Mutating an antibody Fv against a Clostridium cation transporter

The target was a cation transporter from Clostridium, possibly a single domain of it: MNNEEKLELVLEGLNCAGCSAKIEDRVNKLEDVESASINFANKVLTIKFRNLNKKNIIMKDTRSIVNKLEPHVKVLERQKT

The starting heavy chain (HC) and light chain (LC), each numbered sequentially, were: VH: QVQLQQSDAELVKPGASVKISCKASGYTITSYYMHWVKQKPEQGLEWIGYIDPSDGDTKYNEKFKGKATLTADKSSSTAYMQLNSLTSEDSAVYFCKMRKHKYWGQGTTLTVSS VL: DIVMTQSQKFMSTSLGNRVSVTCKASQNNYRSVAWFQQKPGQSPKTLIYSDNSRYSGVPDRFTGSGSGTDFTLTINNVQSEDLAEYFCQQEPPFALTFGGGTKLEIK

Co-folded model of the target and the binder:
Amino acid sequence: MNNEEKLELVLEGLNCAGCSAKIEDRVNKLEDVESASINFANKVLTIKFRNLNKKNIIMKDTRSIVNKLEPHVKVLERQKT
Amino acid sequence: QVQLQQSDAELVKPGASVKISCKASGYTITSYYMHWVKQKPEQGLEWIGYIDPSDGDTKYNEKFKGKATLTADKSSSTAYMQLNSLTSEDSAVYFCKMRKHKYWGQGTTLTVSS
Amino acid sequence: DIVMTQSQKFMSTSLGNRVSVTCKASQNNYRSVAWFQQKPGQSPKTLIYSDNSRYSGVPDRFTGSGSGTDFTLTINNVQSEDLAEYFCQQEPPFALTFGGGTKLEIK
């Protein structure tokens, strides 16, 4: 766990649980992603990965997946406190 | 435990078709792409294509369009590859491969002999 | 189209040595490299994915390194069971491209 990286994305406008499940499924299929899950209550997609150099590719591929499945959903990197 | 069990070796005549199966167990087949790979003796590995078993979406290496047809049956957790119009150049070991390149089937040997 | 080149078809080494298997991509598409081991008569086995992540159960003497177009699988402290062919692979979006392979012999 200590070498695992995490990316949290807010899926603004996501209002369909089936769509949430489909997005989660497709992001989990990305090669550089160890696991991905969506908390539907707060619309946060959490992506776990190991190689920090792949953060930008993971983000790009995730945006592409969301745009194709849910064109009106906005993908925003979650702000941390 | 995850297992990909492929169908038995095939001996066929030129011009025939064959359908190779890859049965998945130990995971949900719709969770990952299933890739197919060709290996001839003393030659490298060659990607044929993939299928997403969740919706049947496919993509093929241009070299194998028209040669290979990929399908999947979610209810039996089985992926299939059909090879058409067989020639001696199709004699090879064929692998299915899943889970982000981490797990391989045992291989299916196809021999096309006149 | 990306071509993955393994310029060394054969390599010889001795037990306990370090060996480096190289793989070069024809251009940088920012995609990950994986490394596979294939022993005679067996299916390939994953060693490394995402450039440098070891697959579960793979000894830590196997390491992946490199970026851009130049990638290396390093085997430290070579053991007799490391007699195999080694392939690199890159994943362009929704495709696979394999290197030609490097056969490691132990003298």

All structures and binding effects described here were computed, and none was measured.

Candidate 1. HC S31G removed a CDR-H1 serine side chain that only grazed target K29. Introduced into the starting design, it had no predicted effect on binding. Glycine was just as marginal a contact, suggesting that the hydroxyl contributed little. The starting sequence remained the working design.

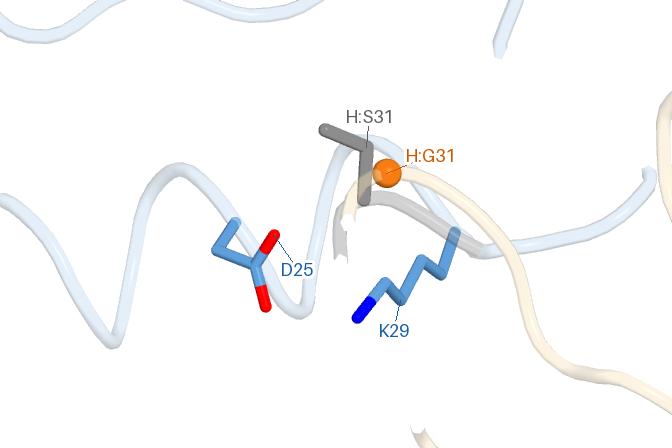
HC S31G near target D25 and K29, with the old side chain gray, the new one orange and target residues blue. Throughout, dashed lines are the polar contacts of just the one model drawn; the text follows the consensus of the predictions, so the two can differ.

Candidate 2. HC K100N replaced a CDR-H3 lysine hydrogen-bonded to the backbone of target N28 and V33, while LC E91H replaced a CDR-L3 glutamate lying against the like-charged target E31. Relative to the working design, predicted binding persisted unchanged. Both new residues packed against E31, and the asparagine hydrogen-bonded to it. Relief of repulsion may have offset the lost backbone bonds. Neither mutation was kept.

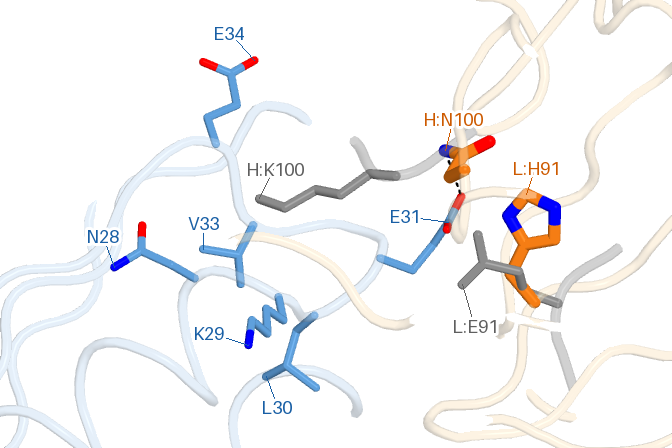
HC K100N and LC E91H with target N28, E31 and V33.

Candidate 3. HC S31K and HC K100R altered the serine beside target K29 and the lysine bonded to the target backbone. In summary, predicted binding moved neither up nor down. HC K31 hardly reached K29, while the arginine bonded to the backbone of target V33 and E34 and formed a salt bridge with E34. This looked like an even exchange, and the pair was dropped.

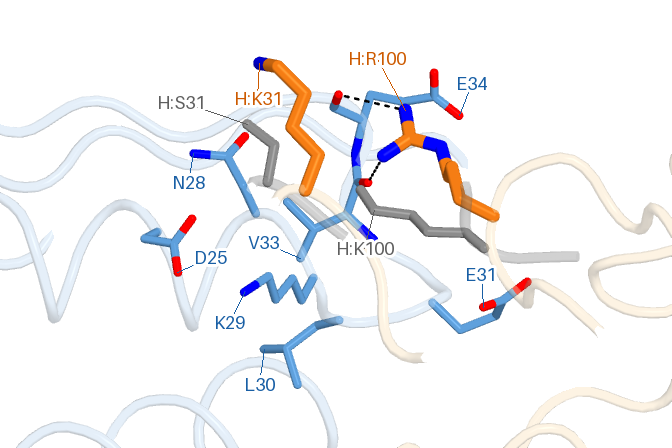
HC S31K and HC K100R with target K29, V33 and E34.

Candidate 4. LC S32W replaced a CDR-L1 serine that hydrogen-bonded to target D32. When introduced, it was predicted to impair binding. No reliable bound arrangement emerged, so any explanation is tentative, but tryptophan may have been too large for this polar site. Serine stayed.

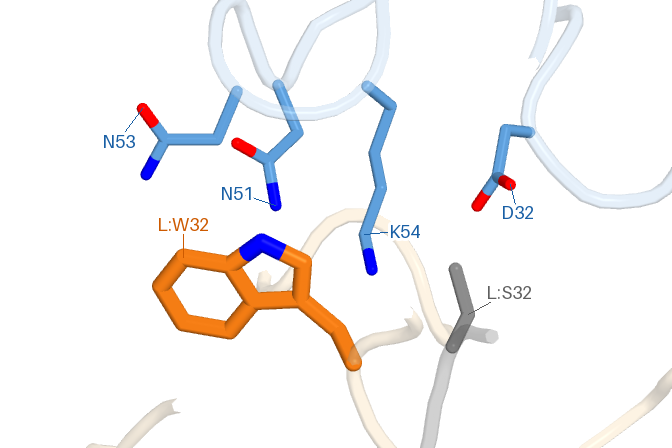
LC S32W, laid onto the earlier design's pose, near target D32, N51 and K54.

Candidate 5. LC D51L removed a CDR-L2 aspartate that formed a salt bridge with target K54. Against the working design, predicted binding deteriorated. The complex could not be modelled with confidence, but leucine cannot pair with a lysine's charge, which plausibly explained the loss. Aspartate was retained.

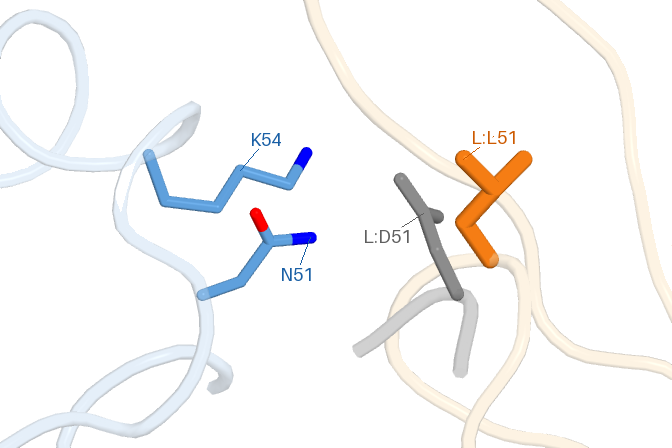
LC D51L near target N51 and K54.

Candidate 6. LC P93L changed a CDR-L3 proline that had no consistent contact with the target. The direction of predicted binding was upward. Leucine packed against D61 and I65 on a target helix. LC F94 and HC R99 gained contacts with target K29, although HC T30 and HC K100 lost backbone hydrogen bonds. The added nonpolar packing probably outweighed those losses, and this became the working design.

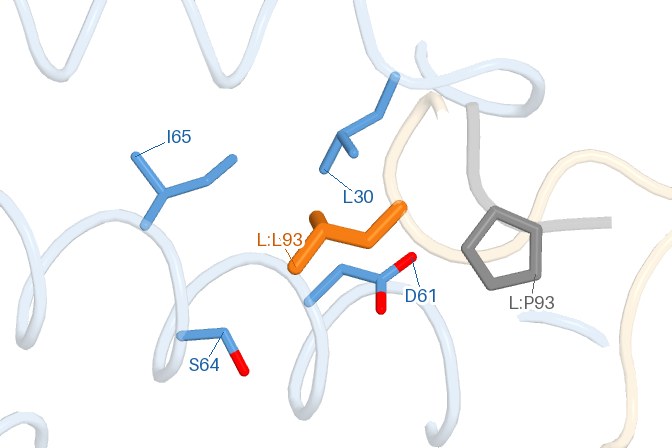
LC P93L with target L30, D61 and I65.

Candidate 7. LC R31Y replaced a CDR-L1 arginine that lay against target I57 and formed a salt bridge with target D61. In this binder, it had no predicted effect on binding. Tyrosine packed against both residues and hydrogen-bonded to D61, apparently doing much the same job without a charge. It was not adopted.

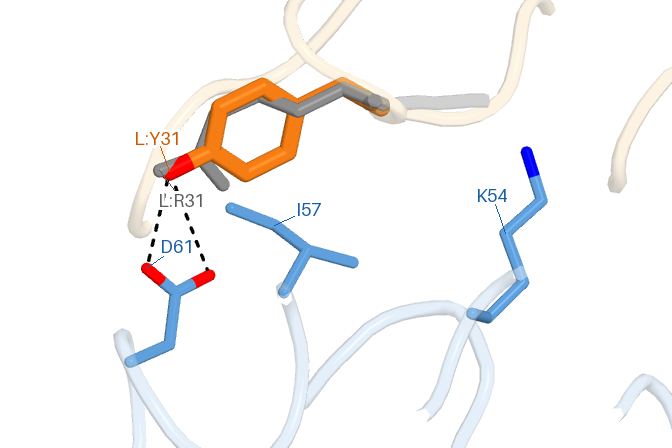
LC R31Y with target K54, I57 and D61.

Candidate 8. HC R99G removed a CDR-H3 arginine bonded to the backbone of target K29, and LC Y30G removed a CDR-L1 tyrosine that brushed target K54 and I57. Relative to the working design, predicted binding improved greatly. Neither glycine made appreciable contact, but HC K100 regained its bond to the target N28 backbone and packed against K29 and L30. Less bulk or more flexibility may have let the loops settle, though neither mutation could be credited alone. Both were carried forward.

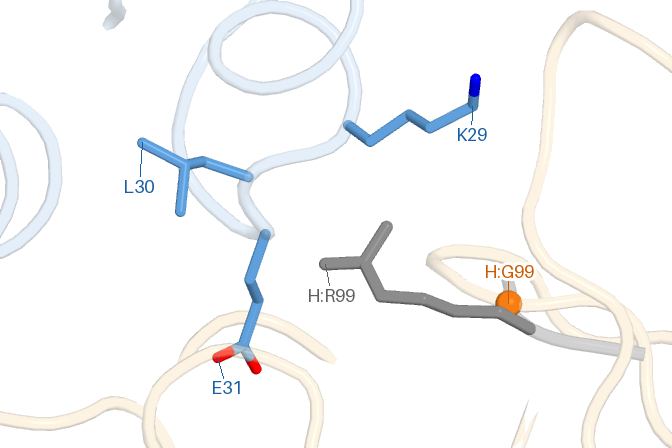
HC R99G near target K29, L30 and E31.

Candidate 9. HC Y33L replaced a CDR-H1 tyrosine resting against target K29. Predicted binding went up. Leucine kept that contact, and LC F94 gained packing against target R26. The smaller side chain may have suited the lysine's hydrocarbon stem while leaving its neighbors more room. The mutation joined the working design.

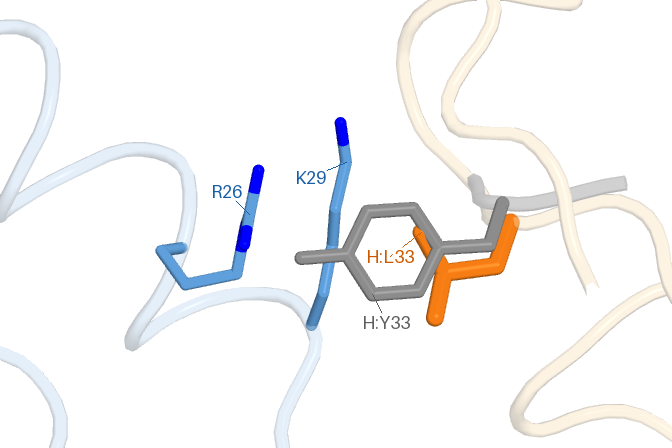
HC Y33L with target R26 and K29.

Candidate 10. HC L33H changed that leucine against target K29, and HC D55N neutralized a CDR-H2 aspartate paired with target K22. Introduced together, they were predicted to impair binding severely. Histidine still touched K29, but asparagine found no stable partner. HC D52 also lost its salt bridge to target R26, and LC F94 lost its packing against target I65. The disruption apparently spread, and either mutation could have contributed. Both were discarded.

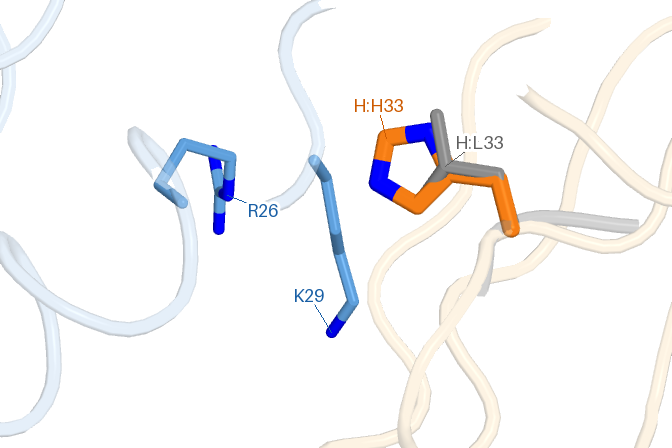
HC L33H with target R26 and K29.

Candidate 11. HC D55Y replaced the same aspartate, again giving up its salt bridge to target K22. Compared with the working design, predicted binding held level. Tyrosine packed against target K22 and D25, while HC K100 lost a bond to the target L30 backbone. Packing seemed able to substitute for charge here, but aspartate was kept.

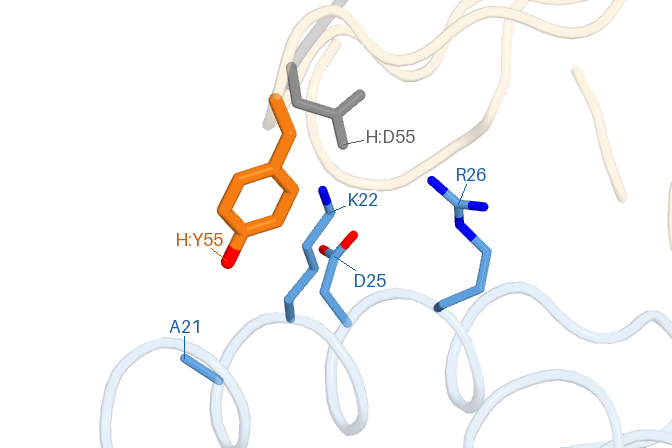
HC D55Y with target K22, D25 and R26.

Candidate 12. LC S32R replaced the serine that by then hydrogen-bonded to both target D32 and K54. The predicted direction for binding was downward. Arginine lost those bonds and lay against K54, bringing like charges together. Taken with the tryptophan result, this suggested a site suited to a small polar residue. The mutation was dropped.

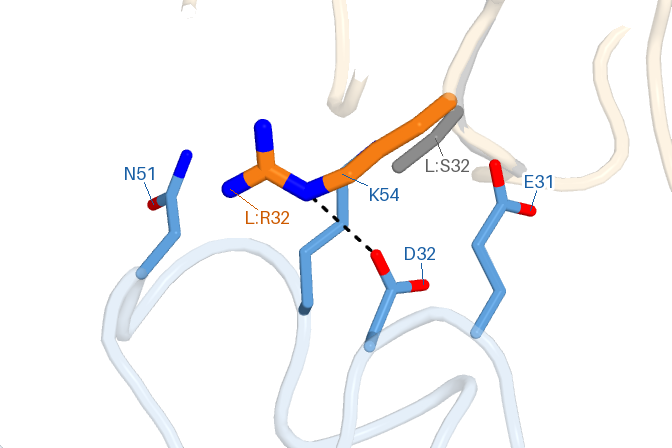
LC S32R with target D32, N51 and K54.

Candidate 13. HC S31A returned to the serine at the fringe of target K29. When introduced, it left predicted binding unaffected. Alanine made as little contact as glycine and lysine had, consistent with a peripheral position. The working design stood.

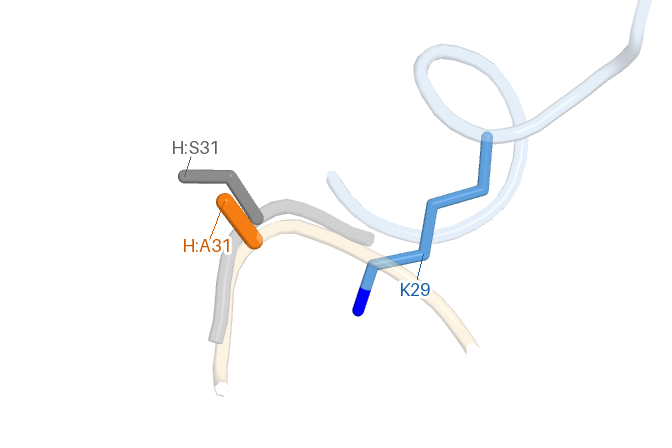
HC S31A near target K29.

Candidate 14. LC S50R lengthened a CDR-L2 serine that now only skimmed target D32, N51 and K54. Relative to the working design, predicted binding stayed about the same. Arginine bonded to the target E31 backbone, packed against D32 and formed a salt bridge with E34, but also approached target R50. That repulsion may have cancelled the gains, and serine remained.

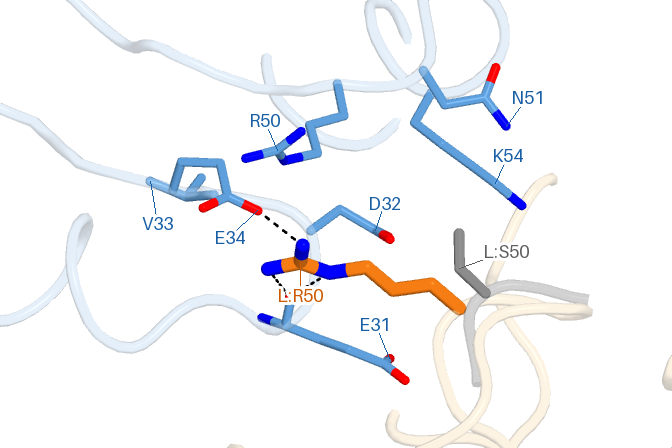
LC S50R with target E31, D32, E34 and R50.

Candidate 15. HC D57E extended a CDR-H2 aspartate paired with target R26, while LC R31Y again replaced the arginine contacting target I57 and D61. Overall, predicted binding showed no shift. Glutamate paired with target R26 and K68, and tyrosine behaved as before. HC H101 gained contact with target E31 as HC K100 let go of target L30. Gains and losses seemingly balanced, and neither mutation was kept.

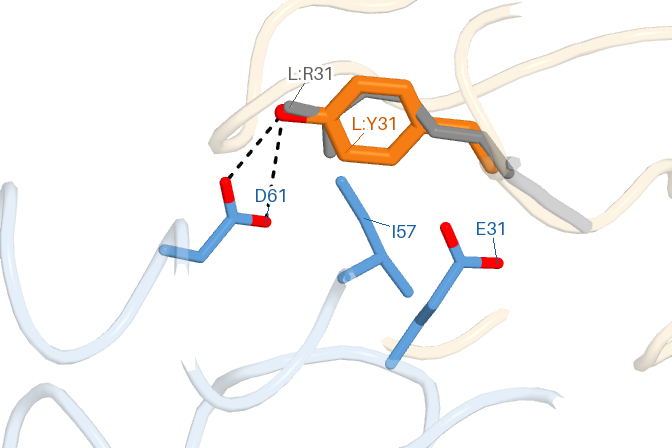
LC R31Y with target E31, I57 and D61.

Candidate 16. HC K100R replaced the lysine bonded to the backbone of target N28, L30 and V33, and LC R31F replaced the arginine contacting target I57 and D61. Together they were predicted to weaken binding sharply. The binder shifted position: HC R100 paired with D61, LC F31 lay against target K60, and HC T30 and HC L33 lost their hold on target K29. Arginine at HC 100 had been tolerated in an earlier background, so the loss may have come from disturbing both anchors at once. The pair was discarded.

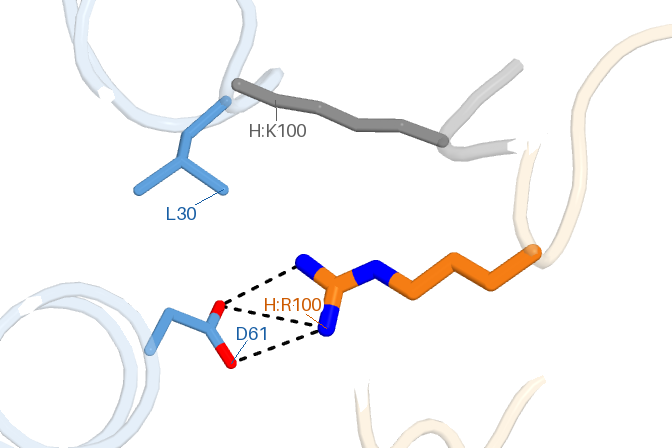
HC K100R, with the old binder laid onto the new pose, near target L30 and D61.

The best design was candidate 9, combining HC Y33L, HC R99G, LC Y30G and LC P93L. It had a confidently modelled interface and far better predicted binding than the start: VH: QVQLQQSDAELVKPGASVKISCKASGYTITSYLMHWVKQKPEQGLEWIGYIDPSDGDTKYNEKFKGKATLTADKSSSTAYMQLNSLTSEDSAVYFCKMGKHKYWGQGTTLTVSS VL: DIVMTQSQKFMSTSLGNRVSVTCKASQNNGRSVAWFQQKPGQSPKTLIYSDNSRYSGVPDRFTGSGSGTDFTLTINNVQSEDLAEYFCQQEPLFALTFGGGTKLEIK

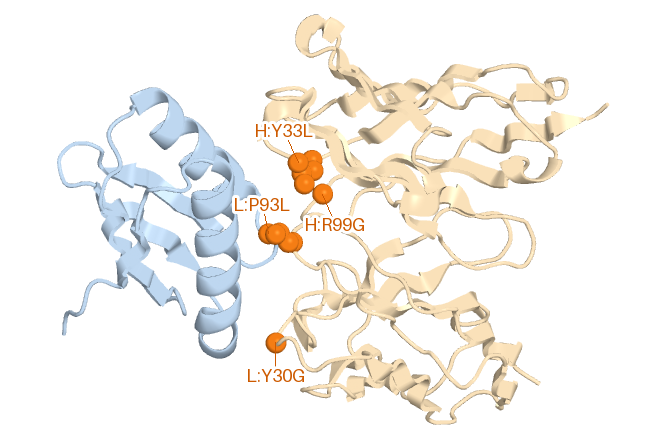
The final complex, with the target pale blue, the binder pale orange and side chains differing from the start as orange spheres.

For this target, the predictions favored nonpolar packing within a charged border. Leucine at HC 33 suited target K29, leucine at LC 93 suited the helix around D61, and LC F94 covered target R26, K29, L30 and I65. Glycines at HC 99 and LC 30 were favored as a pair, alongside a lysine at HC 100 bonding to the target backbone.

Around that core, the preferred design placed acidic residues at HC 52, 55 and 57 against target K22, R26 and K29, aspartate at LC 51 against target K54, and a small hydrogen-bonding residue at LC 32. Arginine or tyrosine at LC 31 served target I57 and D61, and tyrosine was also tolerated at HC 55. The predictions argued against bulk at LC 32, leucine at LC 51, HC L33H with HC D55N, and HC K100R with LC R31F. Extra contacts alone were no guarantee of better predicted binding, particularly when they brought like charges together.